A phenylalanine on one of the target's helices is the landmark of this site, an aromatic ring among aliphatic side chains, with polar and charged residues toward the edges. The target is a Skp1-related protein from Ascaridoidea, and the binder is a helical minibinder of 63 residues. Every structure and outcome here comes from prediction, not from experiment.

Target sequence: MNNAEGSRMVALRSSDGMTLLATRGAMRLSNTINMMLENLGIDCDGVTEKEIGPVPLSELDAFSLRKVIEWCEHHHSDMECDKNSANKSSSYEDFSDWDKHFLDVTNEELIRIVNAANFLDIDALMQMLAIKVAGMITGKKVEEVRAMFGIVNDFTPEEEEQIRLETAWVEDPAN

Starting binder: MSREAARAAFRRLAERNPQRRSFYESLAALEGFDSEILVKIALYAADDPSLRLEVLREAEASR

Backbone model:
Amino acid sequence: MNNAEGSRMVALRSSDGMTLLATRGAMRLSNTINMMLENLGIDCDGVTEKEIGPVPLSELDAFSLRKVIEWCEHHHSDMECDKNSANKSSSYEDFSDWDKHFLDVTNEELIRIVNAANFLDIDALMQMLAIKVAGMITGKKVEEVRAMFGIVNDFTPEEEEQIRLETAWVEDPAN
Amino acid sequence: MSREAARAAFRRLAERNPQRRSFYESLAALEGFDSEILVKIALYAADDPSLRLEVLREAEASR
Repeated sequence: MNNAEGSRMVALRSSDGMTLLATRGAMRLSNTINMMLENLGIDCDGVTEKEIGPVPLSELDAFSLRKVIEWCEHHHSDMECDKNSANKSSSYEDFSDWDKHFLDVTNEELIRIVNAANFLDIDALMQMLAIKVAGMITGKKVEEVRAMFGIVNDFTPEEEEQIRLETAWVEDPAN
Repeated sequence: MSREAARAAFRRLAERNPQRRSFYESLAALEGFDSEILVKIALYAADDPSLRLEVLREAEASR
């Protein structure tokens, strides 16, 4: 039996003009969305429409928003059941297979997802992402860490030249 | 919180926790994330409550 709250949809408008739908129940994981809807009086039981919004999210592109919605729709039922110790996990190896697949993204994509999760203030997602990033940088040299996120796979020739100029001082610091 | 303040917090954390120096130096060098996010990474990576409190104190002292 569907509960009526879980059936309501929230329309979210990304920075690049896409409108994406998420269930209200999934978006309860976002403190930012909860506060926006509460402050506008839209999140009350008196609203008869099944779809809320659109809520403008000018800080988030469609890719990031889609990833966060995917995570929230999956984990919404986990939070209701509180069946695992995910918030007690201290390493990537303890994540579920679904979470590991969710995190199978490029480094540039990971940055965008982290920024979105932080903006939307989704604590459980931020914890998972933080553990992932910490694991990626643990045991790495500073040069490796900069290469990991500073050299993104979509650089144009112009962007590559700018990065070269910005890092030129490293080649001969003693000179 | 500024990037400079976050780096100062991580430098102090590295000094007080020599076994974790490499980790905090890597956080200070990490590109693409706001300083607020870097502090959250340090918090969630801390494996005991004492270290979490130390991270919170250093982040607060840098504000």

All edits are to the binder, and every residue numbered above 100 is the target's. At the outset, Leu30 and Phe33, in the loop between binder helices 2 and 3, meet that landmark, Phe149. Helix 2 lies against Ile137, while helix 3 runs past Asn118, Met126 and Ala130. Each step edits the incumbent, the best design so far, and is compared with it.

## Step 1

When proline is introduced in place of Leu27, phenylalanine in place of Leu30 and Tyr44, and asparagine in place of Lys40, the predicted complex is far weaker. The variant has no reliable placement on the target. Proline inside helix 2 probably disturbs the backbone that holds position 27 against Ile137, and asparagine may be too short for Lys40's hydrogen bond to Asn118.

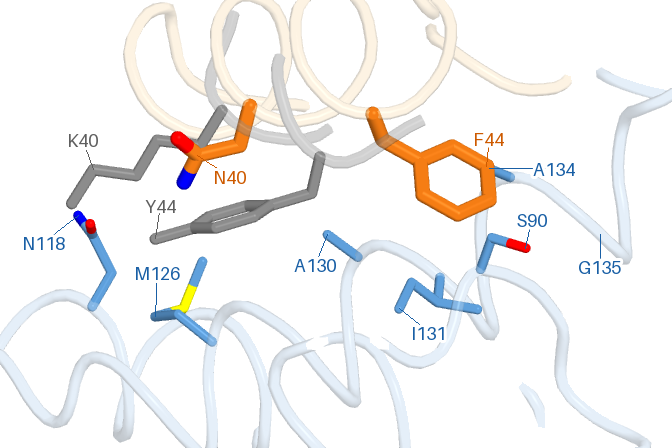
Phe44 and Asn40 laid onto the earlier pose near Asn118, Met126 and Ala130, with old side chains gray, new ones orange and target residues blue. Only one of the repeated predictions is pictured each time, with dashes for its possible hydrogen bonds; a bond that most other predictions lack is treated as absent in the text.

## Step 2

With methionine in place of Glu25, glutamate in place of Leu30, tyrosine in place of Ile41 and histidine in place of Tyr44, predicted affinity falls sharply. No trustworthy pose emerges. Leu30 covers Val145 and Phe149, where a carboxylate would shed water without finding a partner. Tyrosine may also crowd Ile41's space beside Ala130 and Val133.

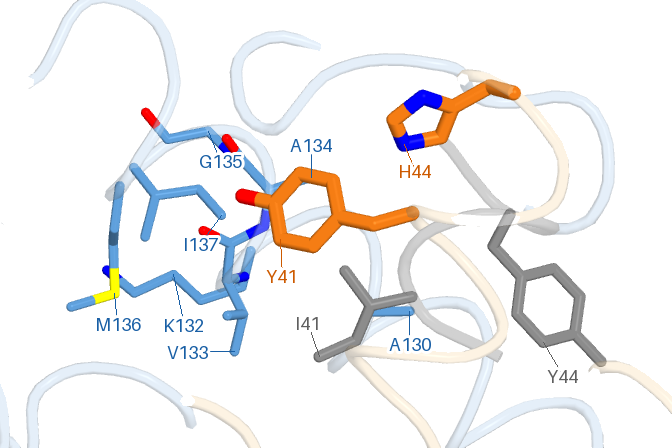
His44 and Tyr41 laid onto the earlier pose near Ala130, Val133 and Ala134.

## Step 3

A quick look at leucine in place of Ser22, tyrosine in place of Phe23, aspartate in place of Glu36 and valine in place of Ile41: the set seems to hurt predicted binding badly. Its placement is uncertain. Tyrosine would bring a hydroxyl to Phe23's nonpolar seat on Ala134 and Ile137, and valine offers Ala130 less surface, but neither is tested alone.

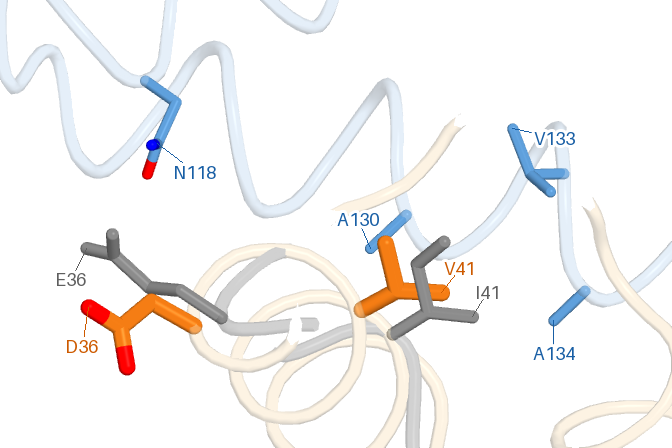
Val41 and Asp36 laid onto the earlier pose near Asn118, Ala130 and Val133.

## Step 4

When glycine comes in place of Glu25, leucine in place of Ala29 and histidine in place of Tyr44, the modelled complex is weaker. Leu29 gains contact with Val142 and Thr167. However, His44 loses Met126, and the unedited Phe33 leaves Val133 and Phe149. The lost nonpolar coverage plausibly outweighs the gain, and glycine may loosen helix 2.

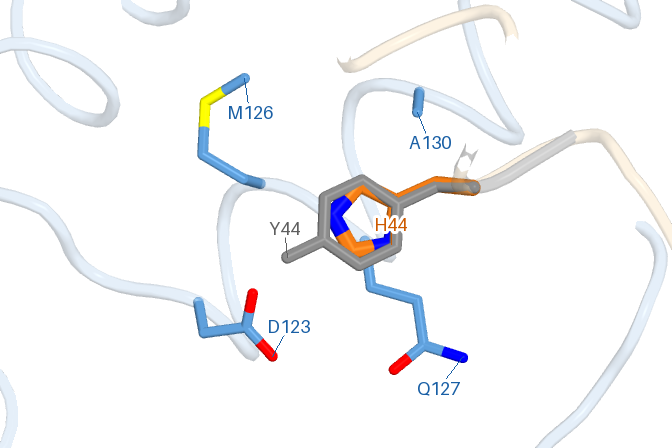
His44 near Met126, Gln127 and Ala130, with the old binder laid onto the new pose.

## Step 5

With glycine in place of Ser26, isoleucine in place of Gly32 and leucine in place of Phe33, predicted affinity rises. In the loop, Ile32 rests against Ile111, which glycine only grazed. Leu33 keeps Ile111 and Val114 but gives up Val133 and Phe149. On helix 2, Ser26's hydrogen bond to the Lys140 backbone disappears, while Ser22 forms one to the Gly139 backbone. Tyr44 also gains a hydrogen bond to Asp123.

Two aliphatic side chains may suit this patch better than a lone ring, though the credit cannot be divided. All three edits carry forward in the new incumbent.

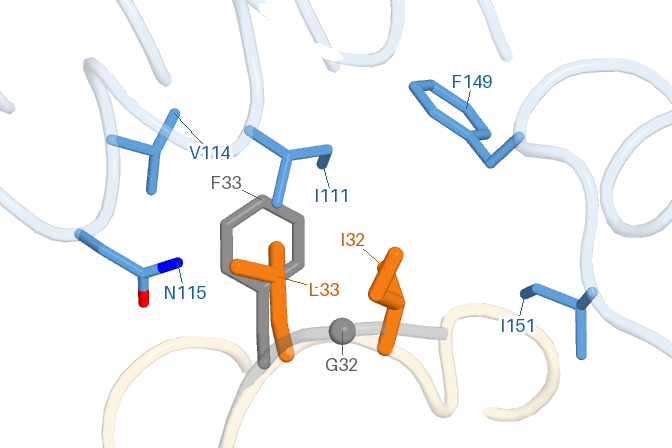
Leu33 and Ile32 near Ile111, Val114 and Phe149, with the old binder laid onto the new pose.

## Step 6

Valine in place of Glu25 and Ala29, phenylalanine in place of Leu30 and glutamine in place of Leu33 seem to hurt predicted binding severely. No dependable pose results. Glutamine would set a polar amide against Ile111 and Val114, and phenylalanine may be too bulky for Leu30's niche among Ile137, Val145 and Phe149.

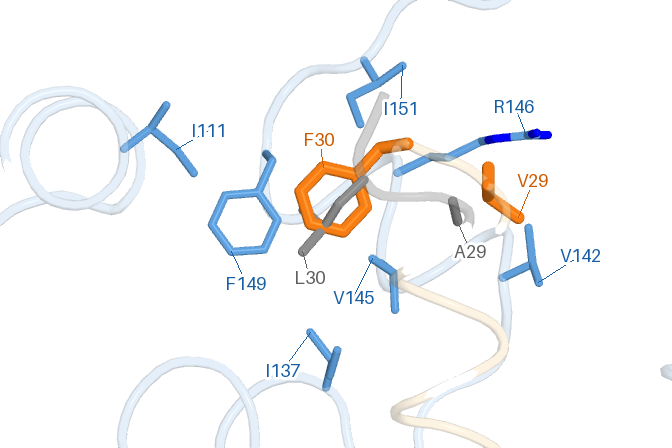
Phe30 and Val29 laid onto the earlier pose near Val142, Val145 and Phe149.

## Step 7

When arginine is introduced in place of Ser22, leucine in place of Phe23, aspartate in place of Glu25 and threonine in place of Ile41, the computed complex is much weaker. Its geometry is unresolved. Arginine is unlikely to reproduce serine's short hydrogen bond to Gly139, and the smaller residues at 23 and 41 probably cover the target's helix less well.

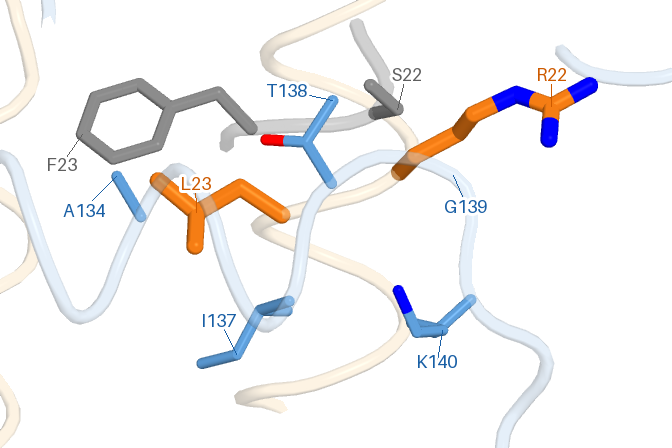
Arg22 and Leu23 near Ala134, Ile137 and Gly139.

## Step 8

With leucine in place of Phe10, glutamate in place of Ala28 and serine in place of Glu31, predicted affinity falls steeply. Glu31's salt bridge to Arg146 gives way to faint contact with Ile151 and Asp154. Positions 10 and 28 have no steady target contact before or after, so they could act through the binder's own fold. The contacts do not settle the cause.

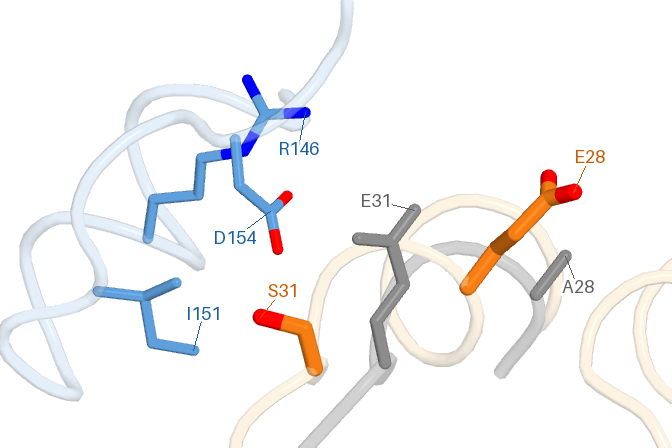
Ser31 and Glu28 near Arg146, Ile151 and Asp154.

## Step 9

Consider phenylalanine in place of Leu13, alanine in place of Ile32, serine in place of Leu33 and glycine in place of Ala45: predicted binding seems to suffer greatly. The variant cannot be placed reliably. Shortening both loop residues removes much of the carbon covering Ile111 and Val114, a likely cost, although the helix edits could also disturb the fold.

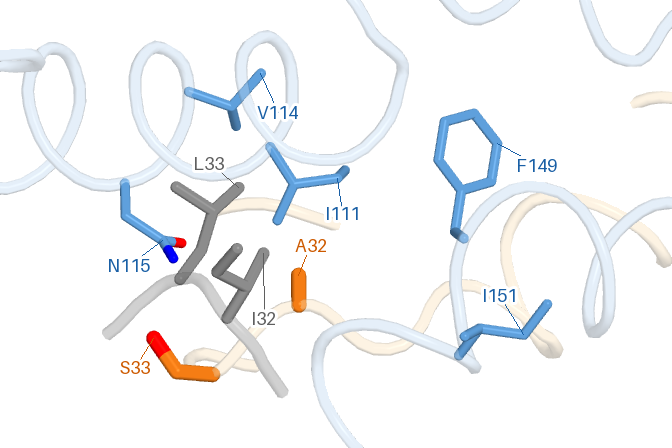
Ser33 and Ala32 near Ile111, Val114 and Phe149.

## Step 10

When aspartate comes in place of Ser22, Glu25 and Glu31, with leucine in place of Lys40, the predicted complex is weaker. Asp22 trades the Gly139 hydrogen bond for a salt bridge to Lys141. Asp31 loses Arg146 and sits near the like-charged Asp154. Leu40 cannot hydrogen-bond to Asn118, and Tyr44 lets go of Asp123. The new ion pair apparently does not repay these costs.

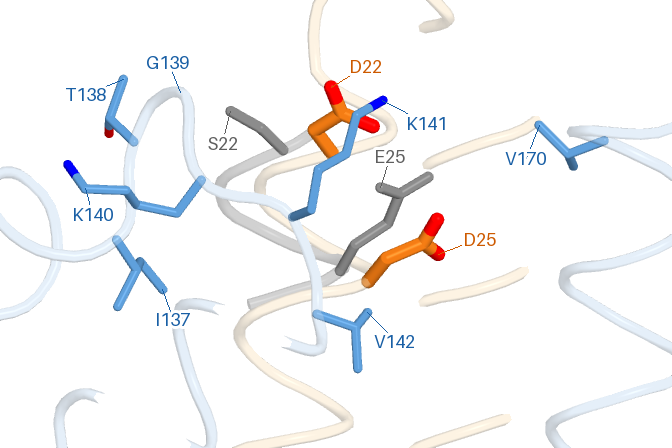
Asp22 and Asp25 near Gly139, Lys141 and Val142.

## Step 11

With valine in place of Ala6, serine in place of Glu31, proline in place of Ser35 and aspartate in place of Glu36, predicted affinity rises. Val6 and Pro35 make no steady target contact, and Asp36 only brushes Asn118. Ser31 again forfeits the Arg146 salt bridge, but Arg7 on helix 1 now gains one with Asp154.

Removing an acid near Asp154 may help, and proline may steady the start of helix 3. Ser31 also appears in step 8, so the accompanying edits evidently matter. All four edits carry forward in the new incumbent.

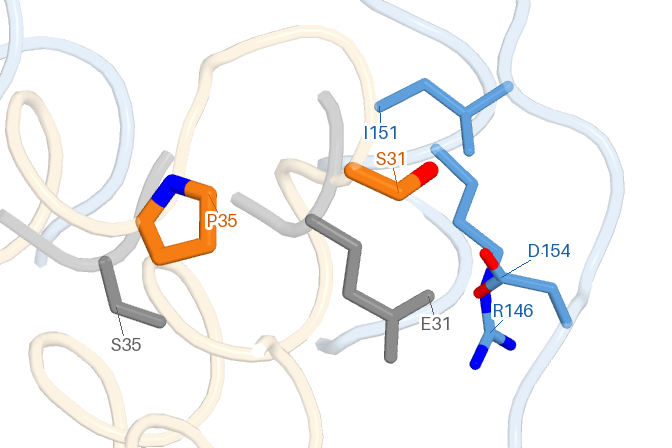
Ser31 and Pro35 near Arg146, Ile151 and Asp154.

## Step 12

Proline in place of Arg21, alanine in place of Glu25 and isoleucine in place of Leu27 seem to hurt predicted binding. Pro21 reaches Val170 and Ile27 retains Ile137, but Ser22 loses Gly139 and Leu30 loses Ile137. Helix 2 may be seated less well, even though helix 3 gains contact with Val114 and Val133.

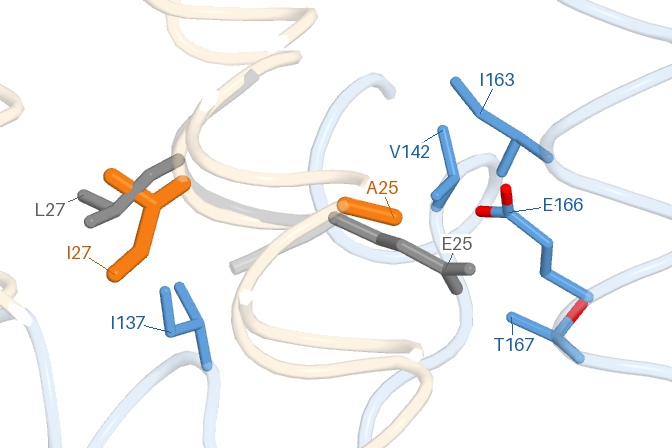
Ala25 and Ile27 near Ile137 and Val142.

## Step 13

When alanine is introduced in place of Glu15, asparagine in place of Ser22, aspartate in place of Ala29 and arginine in place of Lys40, the modelled complex is far weaker. Asp29 forms a salt bridge with Arg146, and Arg40 with Asp123, but the hydrogen bonds to Gly139 and Asn118 disappear. Salt bridges compete with water and may repay little, though the contacts hardly explain so large a drop.

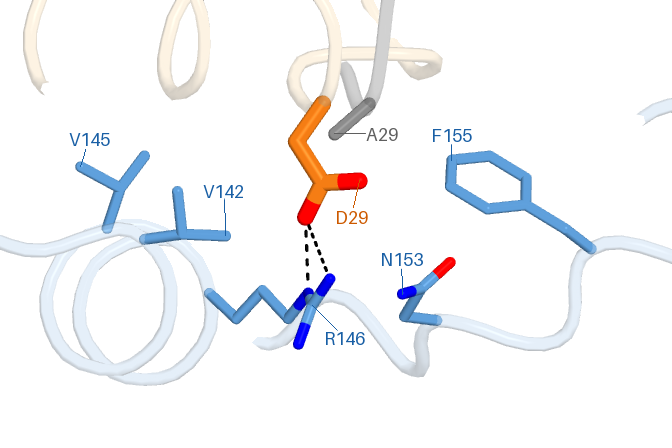
Asp29 near Val142, Val145 and Arg146.

## Step 14

With isoleucine in place of Arg7, leucine in place of Phe23, arginine in place of Leu30 and asparagine in place of Ser31, predicted affinity drops a long way. The binder shifts. Leu23 keeps Ala134 and Ile137, but Arg30 leaves the hydrophobic niche for Ile163 and a salt bridge with Glu166. Ile7 loses the bridges to Asp154 and Glu159. Both losses probably contribute.

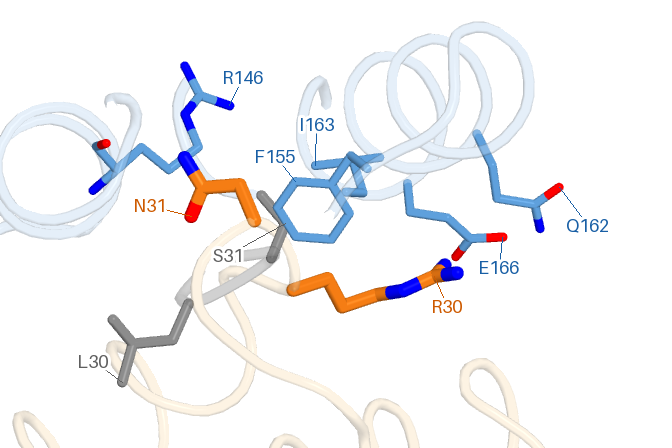
Arg30 and Asn31 near Phe155, Ile163 and Glu166, with the old binder laid onto the new pose.

## Step 15

Take tyrosine in place of Arg7, lysine in place of Arg21, phenylalanine in place of Leu27 and threonine in place of Tyr44: they seem to hurt predicted binding heavily. Tyr7 keeps Phe155 but has no charge for the nearby acids, and the short Thr44 loses Met126. Phe27 adds Ala134 while Phe23 loses Ile137, suggesting that the two rings compete for space.

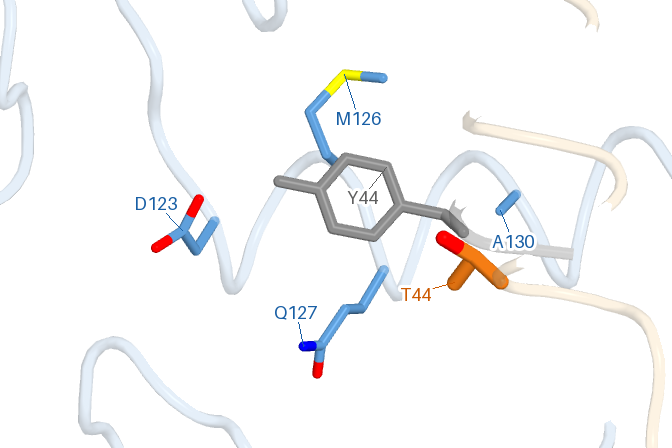
Thr44 near Met126, Gln127 and Ala130.

## Step 16

When aspartate comes in place of Arg7, leucine in place of Phe23 and glycine in place of Ile41, the computed complex is far weaker. No credible pose is found. Aspartate would face repulsion from Asp154 and Glu159, while glycine removes the side chain covering Ala130 and probably destabilizes helix 3.

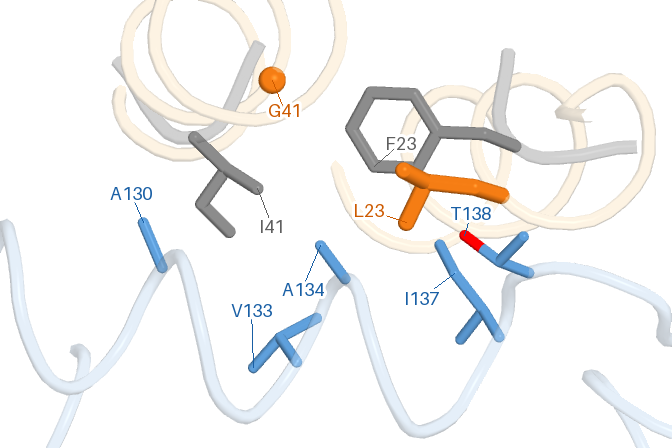
Leu23 and Gly41 laid onto the earlier pose near Ala130, Ala134 and Ile137.

## Step 17

With threonine in place of Ser22, glutamine in place of Phe23 and glutamate in place of Leu30, predicted affinity falls sharply. Thr22 preserves the Gly139 hydrogen bond. Gln23 exchanges nonpolar contact for a hydrogen bond to Thr138, and Glu30 retains only Phe149. The binder moves, separating Arg7 from Asp154 and Ile32 from Ile111. Polar groups on the hydrophobic face are the likely cause.

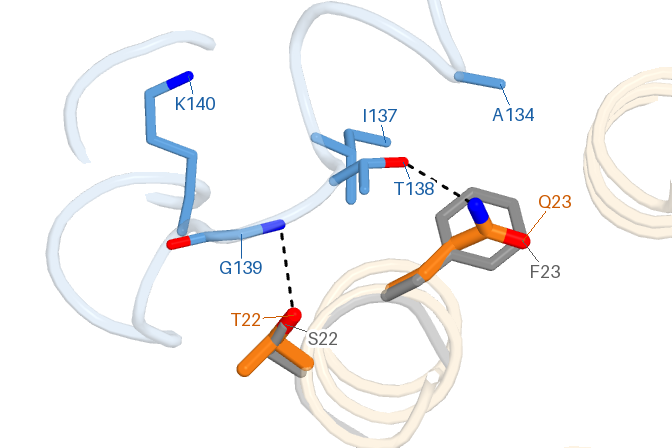
Thr22 and Gln23 near Ile137, Thr138 and Gly139, with the old binder laid onto the new pose.

## Step 18

Alanine in place of Ile32, arginine in place of Leu33, valine in place of Ile37 and phenylalanine in place of Tyr44 seem very damaging to predicted binding. The pose is undetermined. Ile32 by now spans Ile111, Phe149 and Ile151, which alanine could hardly cover, and arginine would bring charge to nonpolar Val114.

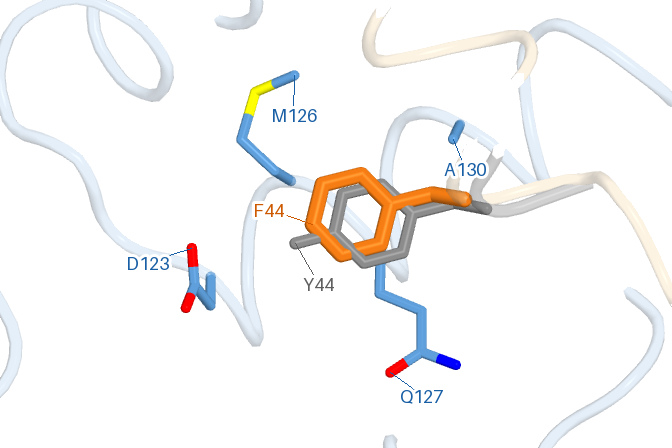
Phe44 near Asp123, Met126 and Ala130.

## Step 19

When tryptophan is introduced in place of Ala28, methionine in place of Ala29 and Leu30, and asparagine in place of Asp36, the predicted complex is weaker. Met29 reaches Val142, Phe155 and Ile163, and Met30 trades Val145 for Val133 and Ile151. Meanwhile Ile37 loses Asn115 and Tyr44 loses Ala130. Extra bulk around the loop may ease helix 3 away from the target.

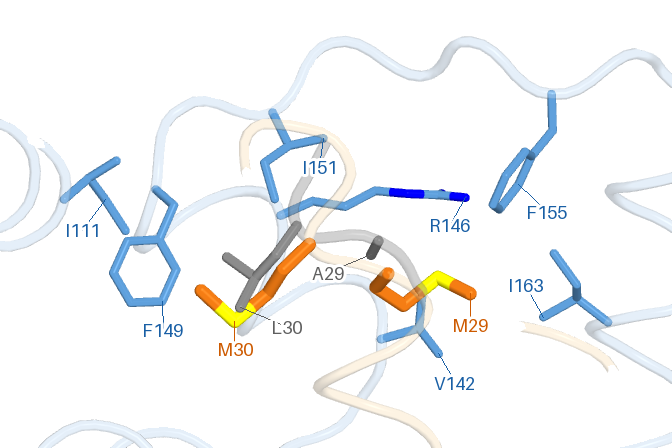
Met30 and Met29 near Val142, Phe149 and Phe155.

## What the target wants

The best design overall comes from step 11 and includes the edits of step 5. It is predicted to bind better than the start, with a confidently modelled interface.

Final binder: MSREAVRAAFRRLAERNPQRRSFYEGLAALSILDPDILVKIALYAADDPSLRLEVLREAEASR

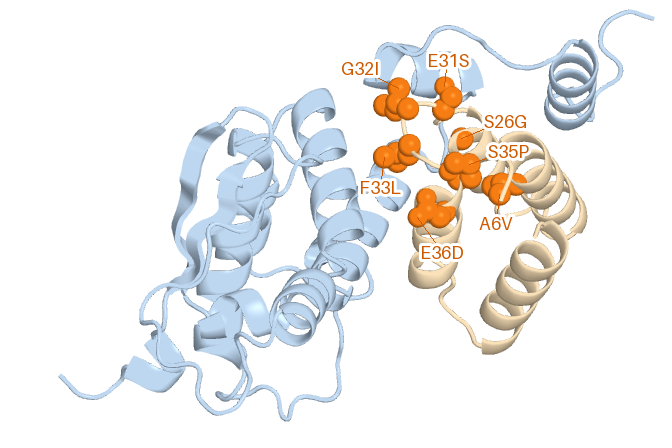
The whole final complex, with the target pale blue, the binder pale orange and side chains that differ from the start as orange spheres.

Because edits come in groups, each positional preference is an inference. The predictions favor a continuous hydrophobic face. Its center is the binder's loop, with medium aliphatic side chains: Leu30 against Ile137, Val145 and Phe149, Ile32 against Ile111, Phe149 and Ile151, and Leu33 against Ile111 and Val114. Helix 2 contributes Phe23 and Leu27 around Ile137. Helix 3 supplies Ile37 beside Asn115 and Asn118, Ile41 over Ala130, and the large ring of Tyr44 across Met126, Gln127 and Ala130.

At the rim, they favor arginine at 7 for Asp154 and Glu159, a small hydroxyl at 22 for the Gly139 backbone, and lysine at 40 for Asn118. They disfavor charged or polar residues at 23, 30 and 33, smaller side chains at 32, 41 and 44, added bulk around 27 to 30, and new salt bridges bought at the expense of existing contacts.